Engineer: A tryptophan near the end of the target chain sits against two helices of our 85-residue minibinder. The target is a SUKH-3 immunity protein from Streptosporangiales.

Target sequence: MGYELRVERPAPLGFAELATVLGQAGFEFRGSQEAGEVLARHGDEIHAVADWNGRLSGTPDSDWQVAQMARVSSLLGARLVGEDGESYAIRDGLVEQLNGSAAYEFGKLGEILSAGPTLWSR

Starting binder: SKVKEELLKRLERAKSMSDKEKVKELLSVRDEAAEYFEKFAGDEEKKEEMLREAKEIVEAMKTFGLVGHIIGNQLKRYVDSLFNQ

Structure prediction before any mutation:
């Protein structure tokens, strides 16, 4: 069971804008304009980082996925919001949780993106 | 087990820590739990018990929000792999 993050903004998000803006930033899309997945590359691998069904959301399994969803939100002029109403953002090159007493720093955006979606390896 | 009970107590005490210390504690609990569970890798007699204990620890970690879900799911996937789940 995952923790949902949602891409939210006051203005409605349509598929045409999503496809154009994210496509120009190097994201890919799989599915239909009614439902699909936003994909991001790491090296020669492609990973789903968000789901589209009239809204953008996802259940990230890594700081890489959080960083990618934060990139998506920034590009769309949106907030990345968690189930408890907290926000996540890129600020001064850092991926951070905002709001409330928590100041989680996931790390530098460039380092997270370079390290990739690798799950913890024991 | 006593290891599980100790780790759950650590997580409970972590609820009052600063957010940075909560992350450190989650990572430490993940590592110590993984070390414990890997002793039983492939042990069919212990499988059900170990999966149940791991679930308890992971669910406790998930009460820490997004970071708890991420770190908890790392542990869950590792333990699942130890028992071919």
């Amino acid at each position: 069971m995952g923790y949902e993050l949602r891409v939210e903004r006051p203005a409605p998000l349509g598929f045409a804008e999503l496809a154009t803006v994210l496509g120009q930033a190097g994201f890919e899309f799989r599915g239909s304009q009614e439902a699909g997945e936003v994909l991001a590359r790491h090296g020669d691998e492609i990973h789903a980082v968000a789901d589209w069904n009239g809204r953008l959301s996802g259940t990230p399994d890594s700081d890489w996925q959080v960083a990618q969803m934060a990139r998506v939100s920034s590009l769309l002029g949106a907030r990345l919001v968690g189930e408890d109403g907290e926000s996540y953002a890129i600020r001064d090159g850092l991926v951070e949780q905002l709001n409330g007493s928590a100041a989680y720093e996931f790390g530098k955006l460039g380092e997270i993106l370079s390290a990739g979606p690798t799950l913890w390896s024991r | 087990s006593k290891v599980k009970e100790e780790l759950l107590k650590r997580l409970e005490r972590a609820k009052s820590m600063s957010d940075k210390e909560k992350v450190k504690e989650l990572l430490s609990v993940r590592d110590e739990a993984a070390e414990y569970f890997e002793k039983f890798a492939g042990d069919e007699e212990k499988k059900e018990e170990m999966l149940r204990e791991a679930k308890e620890i992971v669910e406790a970690m998930k009460t820490f929000g997004l970071v708890g879900h991420i770190i908890g799911n790392q542990l869950k996937r590792y333990v699942d792999s130890l028992f071919n789940q």

Analyst: That is the target's Trp120, met by binder helices 2 and 4. Helix 4 also lays Leu66 against the target's Tyr3, Leu5, Val66 and Tyr88. Every structure and outcome here is computed, with no experiment to confirm it.

Engineer: Is the binder worse with valine in place of its Arg30?

Analyst: Yes, it is predicted to bind worse than the start. Valine still touches the target's Trp120 from helix 2, but the pose shifts. Arginine's longer chain may cover the ring better.

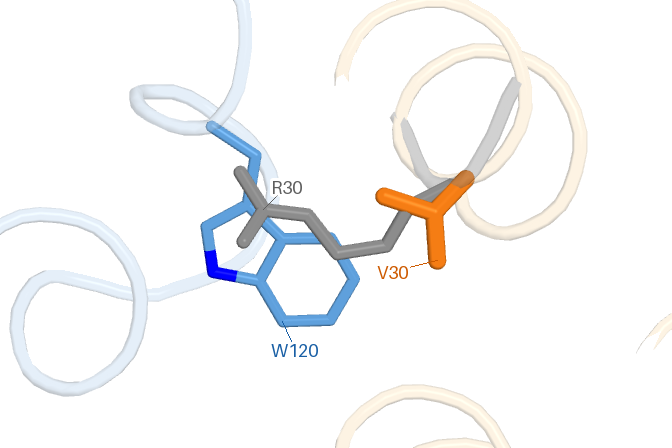
Valine (orange) in place of Arg30 (gray), with target Trp120 (blue). Only one of the repeated predictions is pictured each time, with dashes for its possible hydrogen bonds; the discussion ignores those that don't recur across predictions.

Engineer: Characterise serine in place of Arg30.

Analyst: Predicted binding is impaired. Contact with target Trp120 survives and binder Ile70 gains target Phe106, but the binder shifts again. Both results suggest that length matters here.

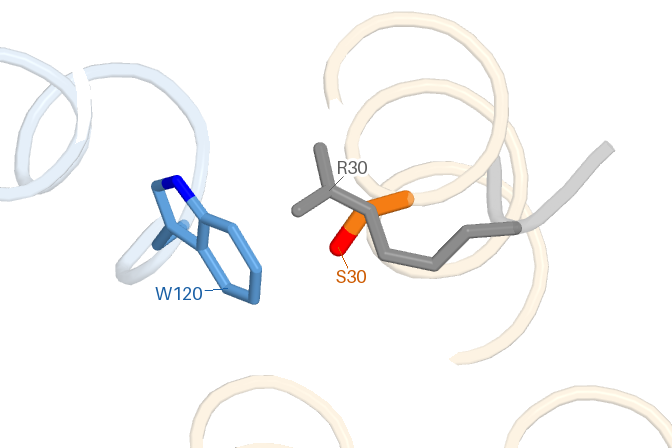
Serine in place of Arg30, with target Trp120.

Engineer: Imagine tyrosine in place of Ile70. How does affinity compare?

Analyst: Expected affinity is far lower. Isoleucine rests on the target's Ser62 from helix 4, whereas the tyrosine design has no reliable placement. The ring is probably too bulky.

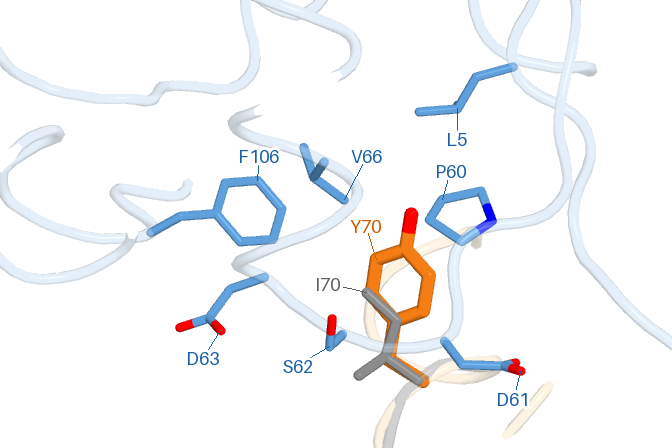
Tyrosine in place of Ile70, overlaid on the earlier pose with target Pro60, Ser62 and Asp63.

Engineer: How does histidine in place of Arg77 fare?

Analyst: Worse, in the prediction. This helix 4 position trades a glancing contact with target Asp61 for packing against target Met1. Losing positive charge near the aspartate may be the cost.

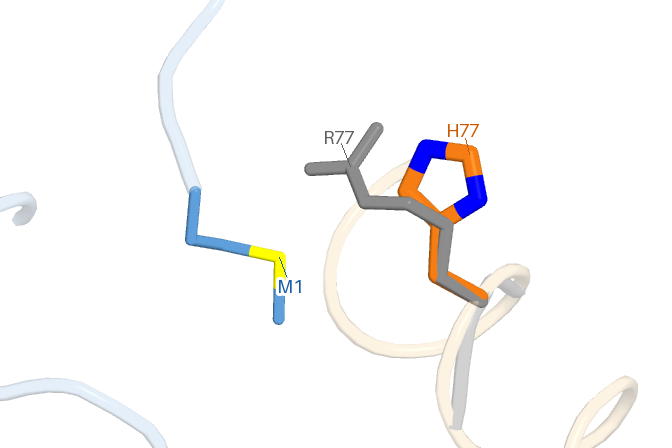
Histidine in place of Arg77, with target Met1.

Engineer: How do glutamine in place of Lys20, glutamate in place of Asp31 and asparagine in place of Arg77 stack up together?

Analyst: Far behind the start in predicted binding. The original residues only graze the target: Lys20 at Ala103, Asp31 at Trp120 and Arg122, and Arg77 at Asp61. The new design finds no convincing pose, and no single mutation can be blamed.

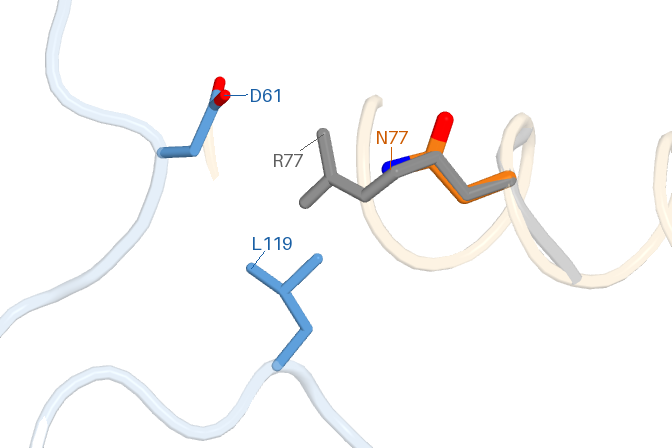
Asparagine in place of Arg77, overlaid on the earlier pose with target Asp61 and Leu119.

Engineer: Is the binder worse with proline in place of Leu66?

Analyst: Yes, predicted binding is far worse. Leucine's fit against the target's hydrophobic patch gives way to an uncertain pose. Proline offers less surface and may distort helix 4.

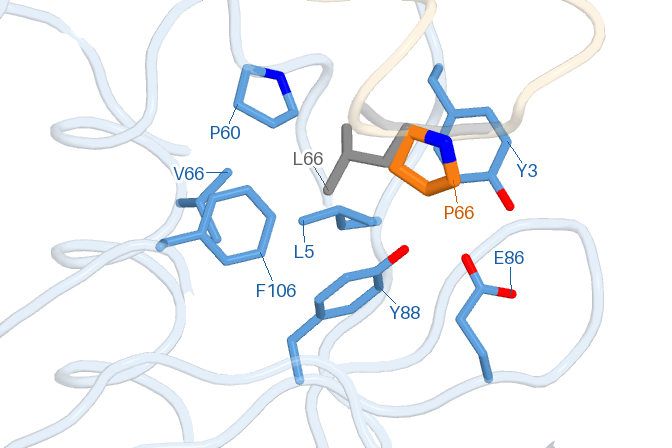
Proline in place of Leu66, overlaid on the earlier pose with target Tyr3, Leu5, Val66 and Tyr88.

Engineer: Characterise glutamate in place of Leu27.

Analyst: Predicted binding improves, making this the best design so far. Neither side chain on helix 2 holds a target contact, but the pose shifts and binder Val67 gains target Phe106. The benefit seems indirect.

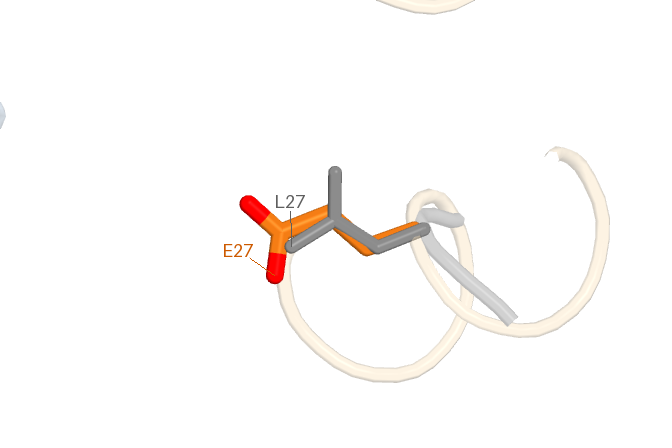
Glutamate in place of Leu27, with no target residue nearby.

Engineer: Keeping Glu27, imagine methionine in place of Asp19, lysine in place of Glu35 and glutamine in place of Glu38. What happens to affinity?

Analyst: It is predicted to be far lower. All three helix 2 positions disengage: Asp19 from light contact with target Ala102 and Ala103, Glu35 from brushing target Arg122, and Glu38 from a salt bridge with that arginine. The pose shifts, and binder Arg30 loses target Trp120. Removing negative charge near Arg122 is a plausible cause, though not isolated.

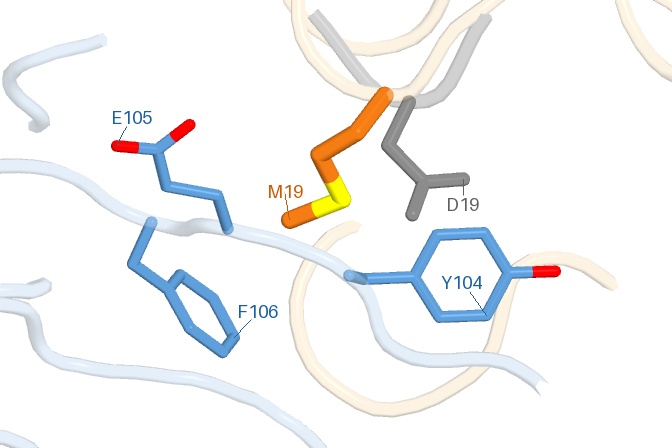
Methionine in place of Asp19, with target Tyr104, Glu105 and Phe106.

Engineer: How does aspartate in place of Glu5 fare?

Analyst: Worse than the best design so far, as modelled. Neither residue engages the target from helix 1. Binder Val67 loses target Phe106, for no evident reason.

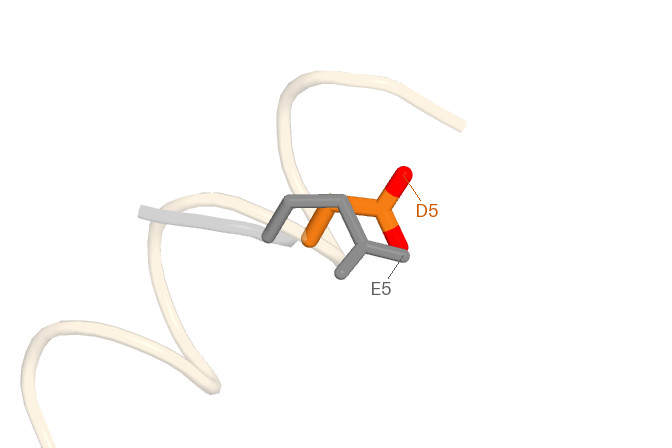
Aspartate in place of Glu5, with no target residue nearby.

Engineer: How does asparagine in place of Ile70 stack up?

Analyst: Far behind in computed binding. Packing against target Ser62 becomes a hydrogen bond to target Asp63, and binder Val67 loses target Phe106. Taken with the tyrosine result, this suggests the position needs a nonpolar side chain of moderate size.

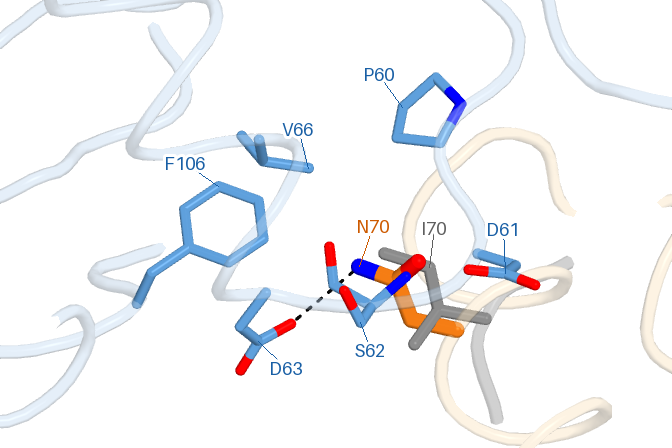
Asparagine in place of Ile70, with target Ser62, Asp63 and Phe106.

Engineer: Is the binder worse with methionine in place of Val23?

Analyst: Yes, it is expected to bind worse. From helix 2, methionine keeps valine's contact with target Tyr104 and adds target Phe106, so the contacts don't explain the decline.

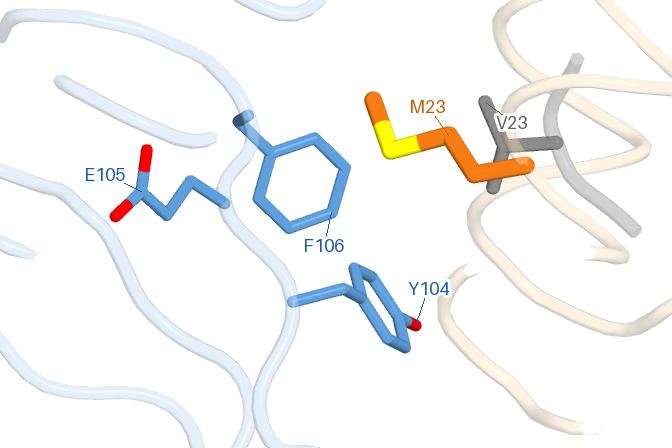
Methionine in place of Val23, with target Tyr104, Glu105 and Phe106.

Engineer: Characterise arginine in place of Val67.

Analyst: Modelled binding improves, and Arg67 is carried forward with Glu27. Valine lies against the target's Tyr104 and Phe106. Arginine still lies against Phe106, hydrogen bonds to its backbone and forms a salt bridge with target Asp63. A long stem with a charged tip appears to suit this aromatic and acidic surface. Meanwhile, binder Asp19 takes over from Val23 against target Tyr104.

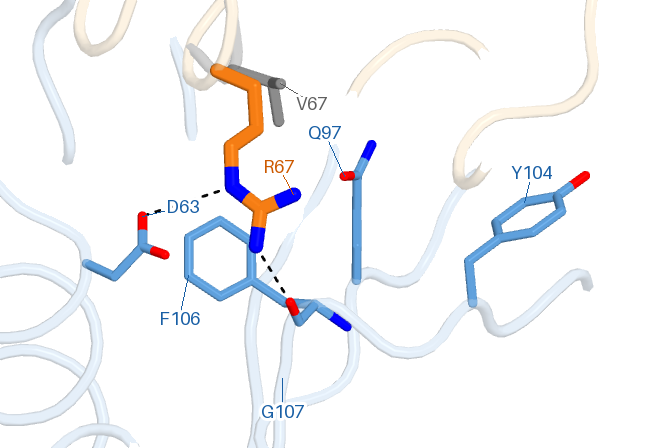
Arginine in place of Val67, with target Asp63, Tyr104 and Phe106.

Engineer: Imagine isoleucine in place of His69. How does affinity compare?

Analyst: Predicted affinity is far lower. Histidine on helix 4 sits against the target's Gly2 and Tyr3, while isoleucine leaves the pose unresolved. A flat, polar ring may fit there better than a branched hydrocarbon.

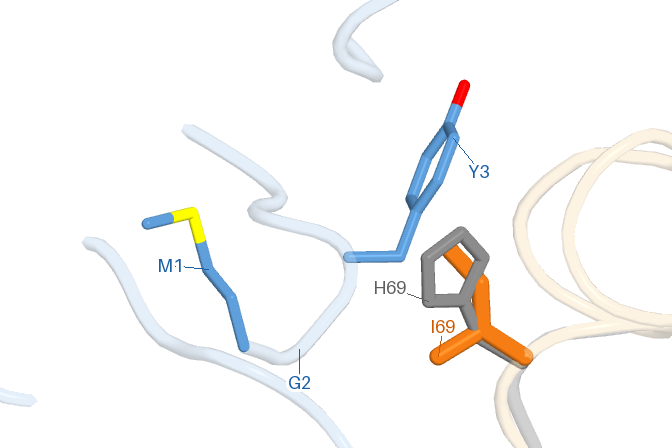
Isoleucine in place of His69, overlaid on the earlier pose with target Met1, Gly2 and Tyr3.

Engineer: How do lysine in place of Arg13, glutamine in place of Asp19 and glutamate in place of Asp31 fare together?

Analyst: Better, by prediction, and all three are kept. Position 13 still has no lasting contact, and position 19 stays against target Tyr104. Where Asp31 only skims the target, Glu31 packs against and hydrogen bonds to Trp120 and forms a salt bridge with Arg122. That is suggestive, but this design alone cannot assign credit.

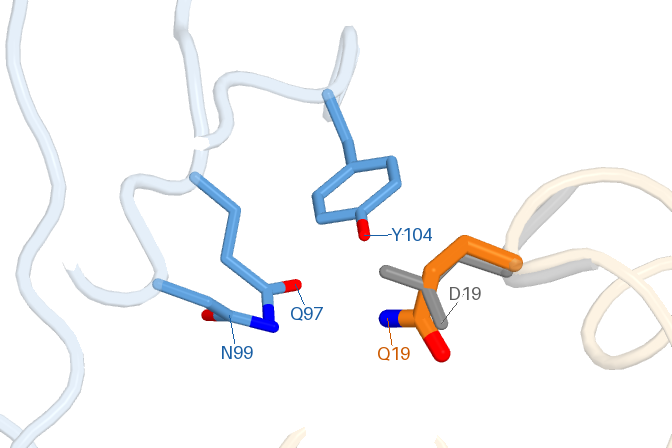
Glutamine in place of Asp19, with target Gln97, Asn99 and Tyr104.

Engineer: How does phenylalanine in place of Leu66 stack up?

Analyst: Far behind in expected binding. Leucine now nestles among the target's Tyr3, Leu5, Val66, Tyr88 and Phe106, and phenylalanine yields no trustworthy pose. With proline also losing, the patch seems to select for shape as well as hydrophobicity.

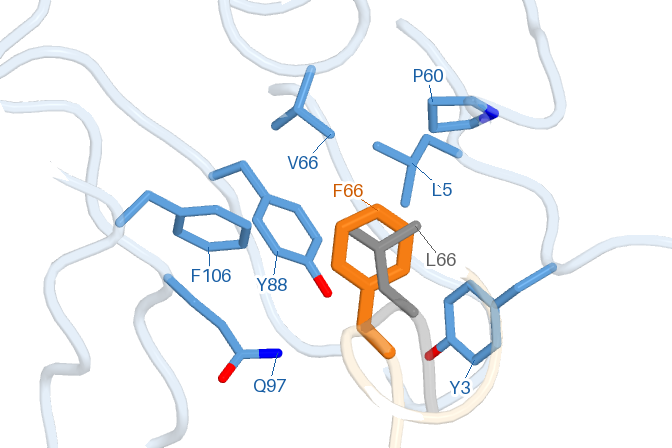
Phenylalanine in place of Leu66, with target Tyr3, Leu5, Val66, Tyr88 and Phe106.

Engineer: Is the binder worse with glutamate in place of Ala41?

Analyst: No, it is predicted to bind about the same. This loop position has no stable target contact either way, and alanine stays.

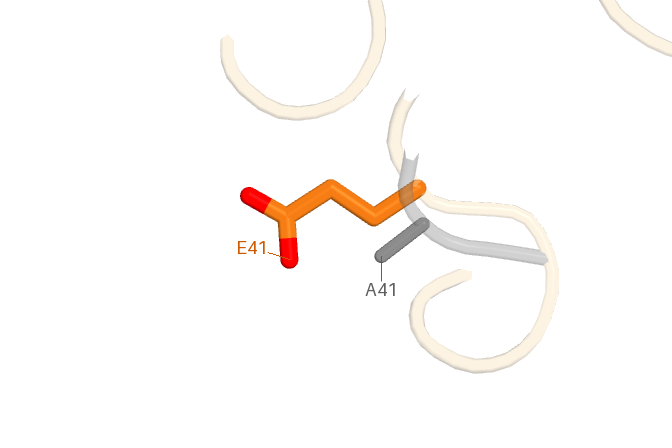
Glutamate in place of Ala41, with no target residue nearby.

Engineer: Characterise phenylalanine in place of Tyr78.

Analyst: Computed binding is essentially unchanged. Both rings meet the target's Trp120 and Arg122 from helix 4, so the hydroxyl looks dispensable. Tyrosine is retained.

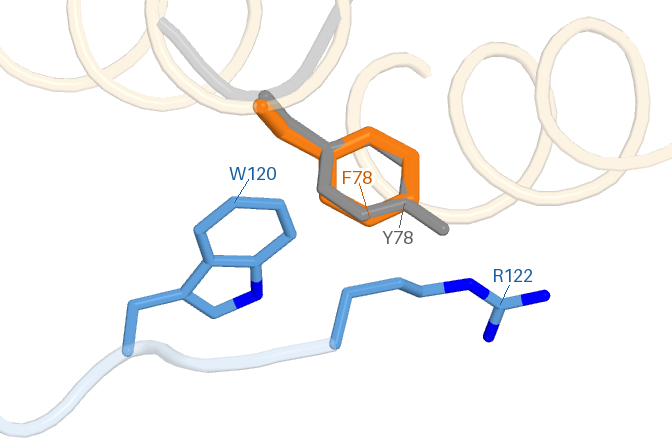
Phenylalanine in place of Tyr78, with target Trp120 and Arg122.

Engineer: Imagine aspartate in place of Glu31. What happens to affinity?

Analyst: Modelled affinity is far lower. The position loses its hold on target Trp120 and Arg122, and the binder adopts a different pose. This isolates Glu31 as important in this design. The charge is the same, so the reach of its extra methylene is the likely reason.

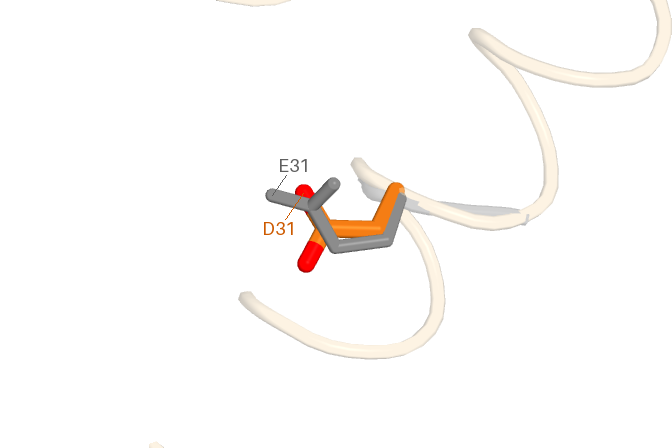
Aspartate in place of Glu31, with no target residue nearby.

Engineer: How does glutamine in place of Glu35 stack up?

Analyst: Roughly level in predicted binding, so glutamate stays. Either residue only brushes target Arg122, suggesting that this charge matters little by itself.

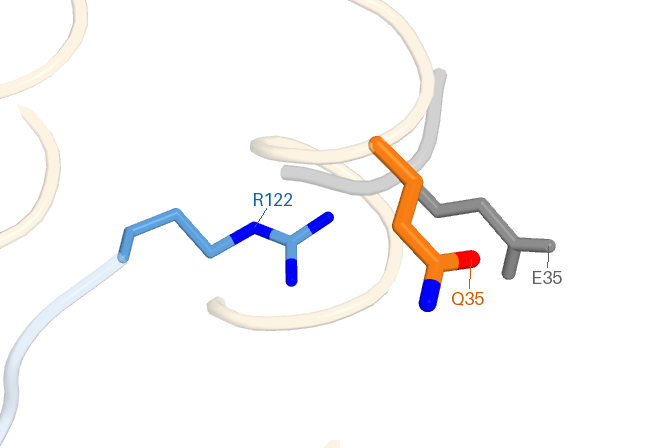
Glutamine in place of Glu35, with target Arg122.

Engineer: Which design is best overall?

Analyst: The one carrying Lys13, Gln19, Glu27, Glu31 and Arg67. It has a confidently modelled interface and is predicted to bind far better than the start.

Final binder: SKVKEELLKRLEKAKSMSQKEKVKELESVREEAAEYFEKFAGDEEKKEEMLREAKEIVEAMKTFGLRGHIIGNQLKRYVDSLFNQ

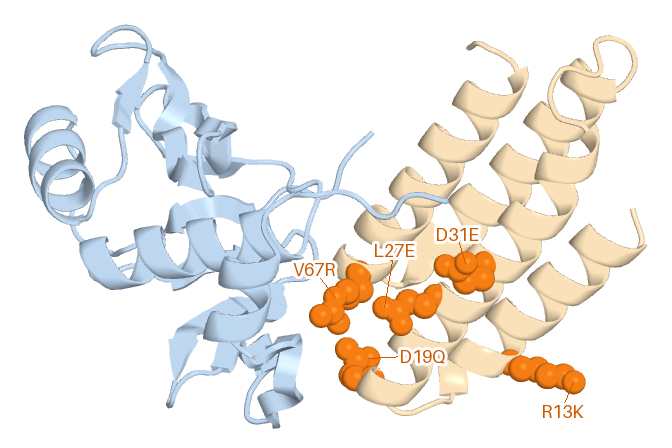
The final complex, with the target pale blue, the binder pale orange and the mutated side chains as orange spheres.

Engineer: What does this target want from a binder?

Analyst: On helix 4, the predictions favor leucine at 66 for the target's hydrophobic patch, arginine at 67 for its Asp63 and Phe106, histidine at 69 against its Gly2 and Tyr3, and isoleucine at 70 beside its Ser62. Arginine at 77 ends up in a salt bridge with target Asp61.

Around the target's Trp120 and Arg122, they favor a long arginine at binder position 30, glutamate at 31, and either tyrosine or phenylalanine at 78. Binder Ala34, Glu38 and Gln74 also make contact there, though none is tested alone. Away from direct contact, glutamate is preferred at 5 and 27.

They disfavor proline or phenylalanine at 66, tyrosine or asparagine at 70, isoleucine at 69, methionine at 23, and shorter side chains at 30, 31 and 77. An added contact does not ensure better predicted binding, and size, reach and charge seem to need to match together.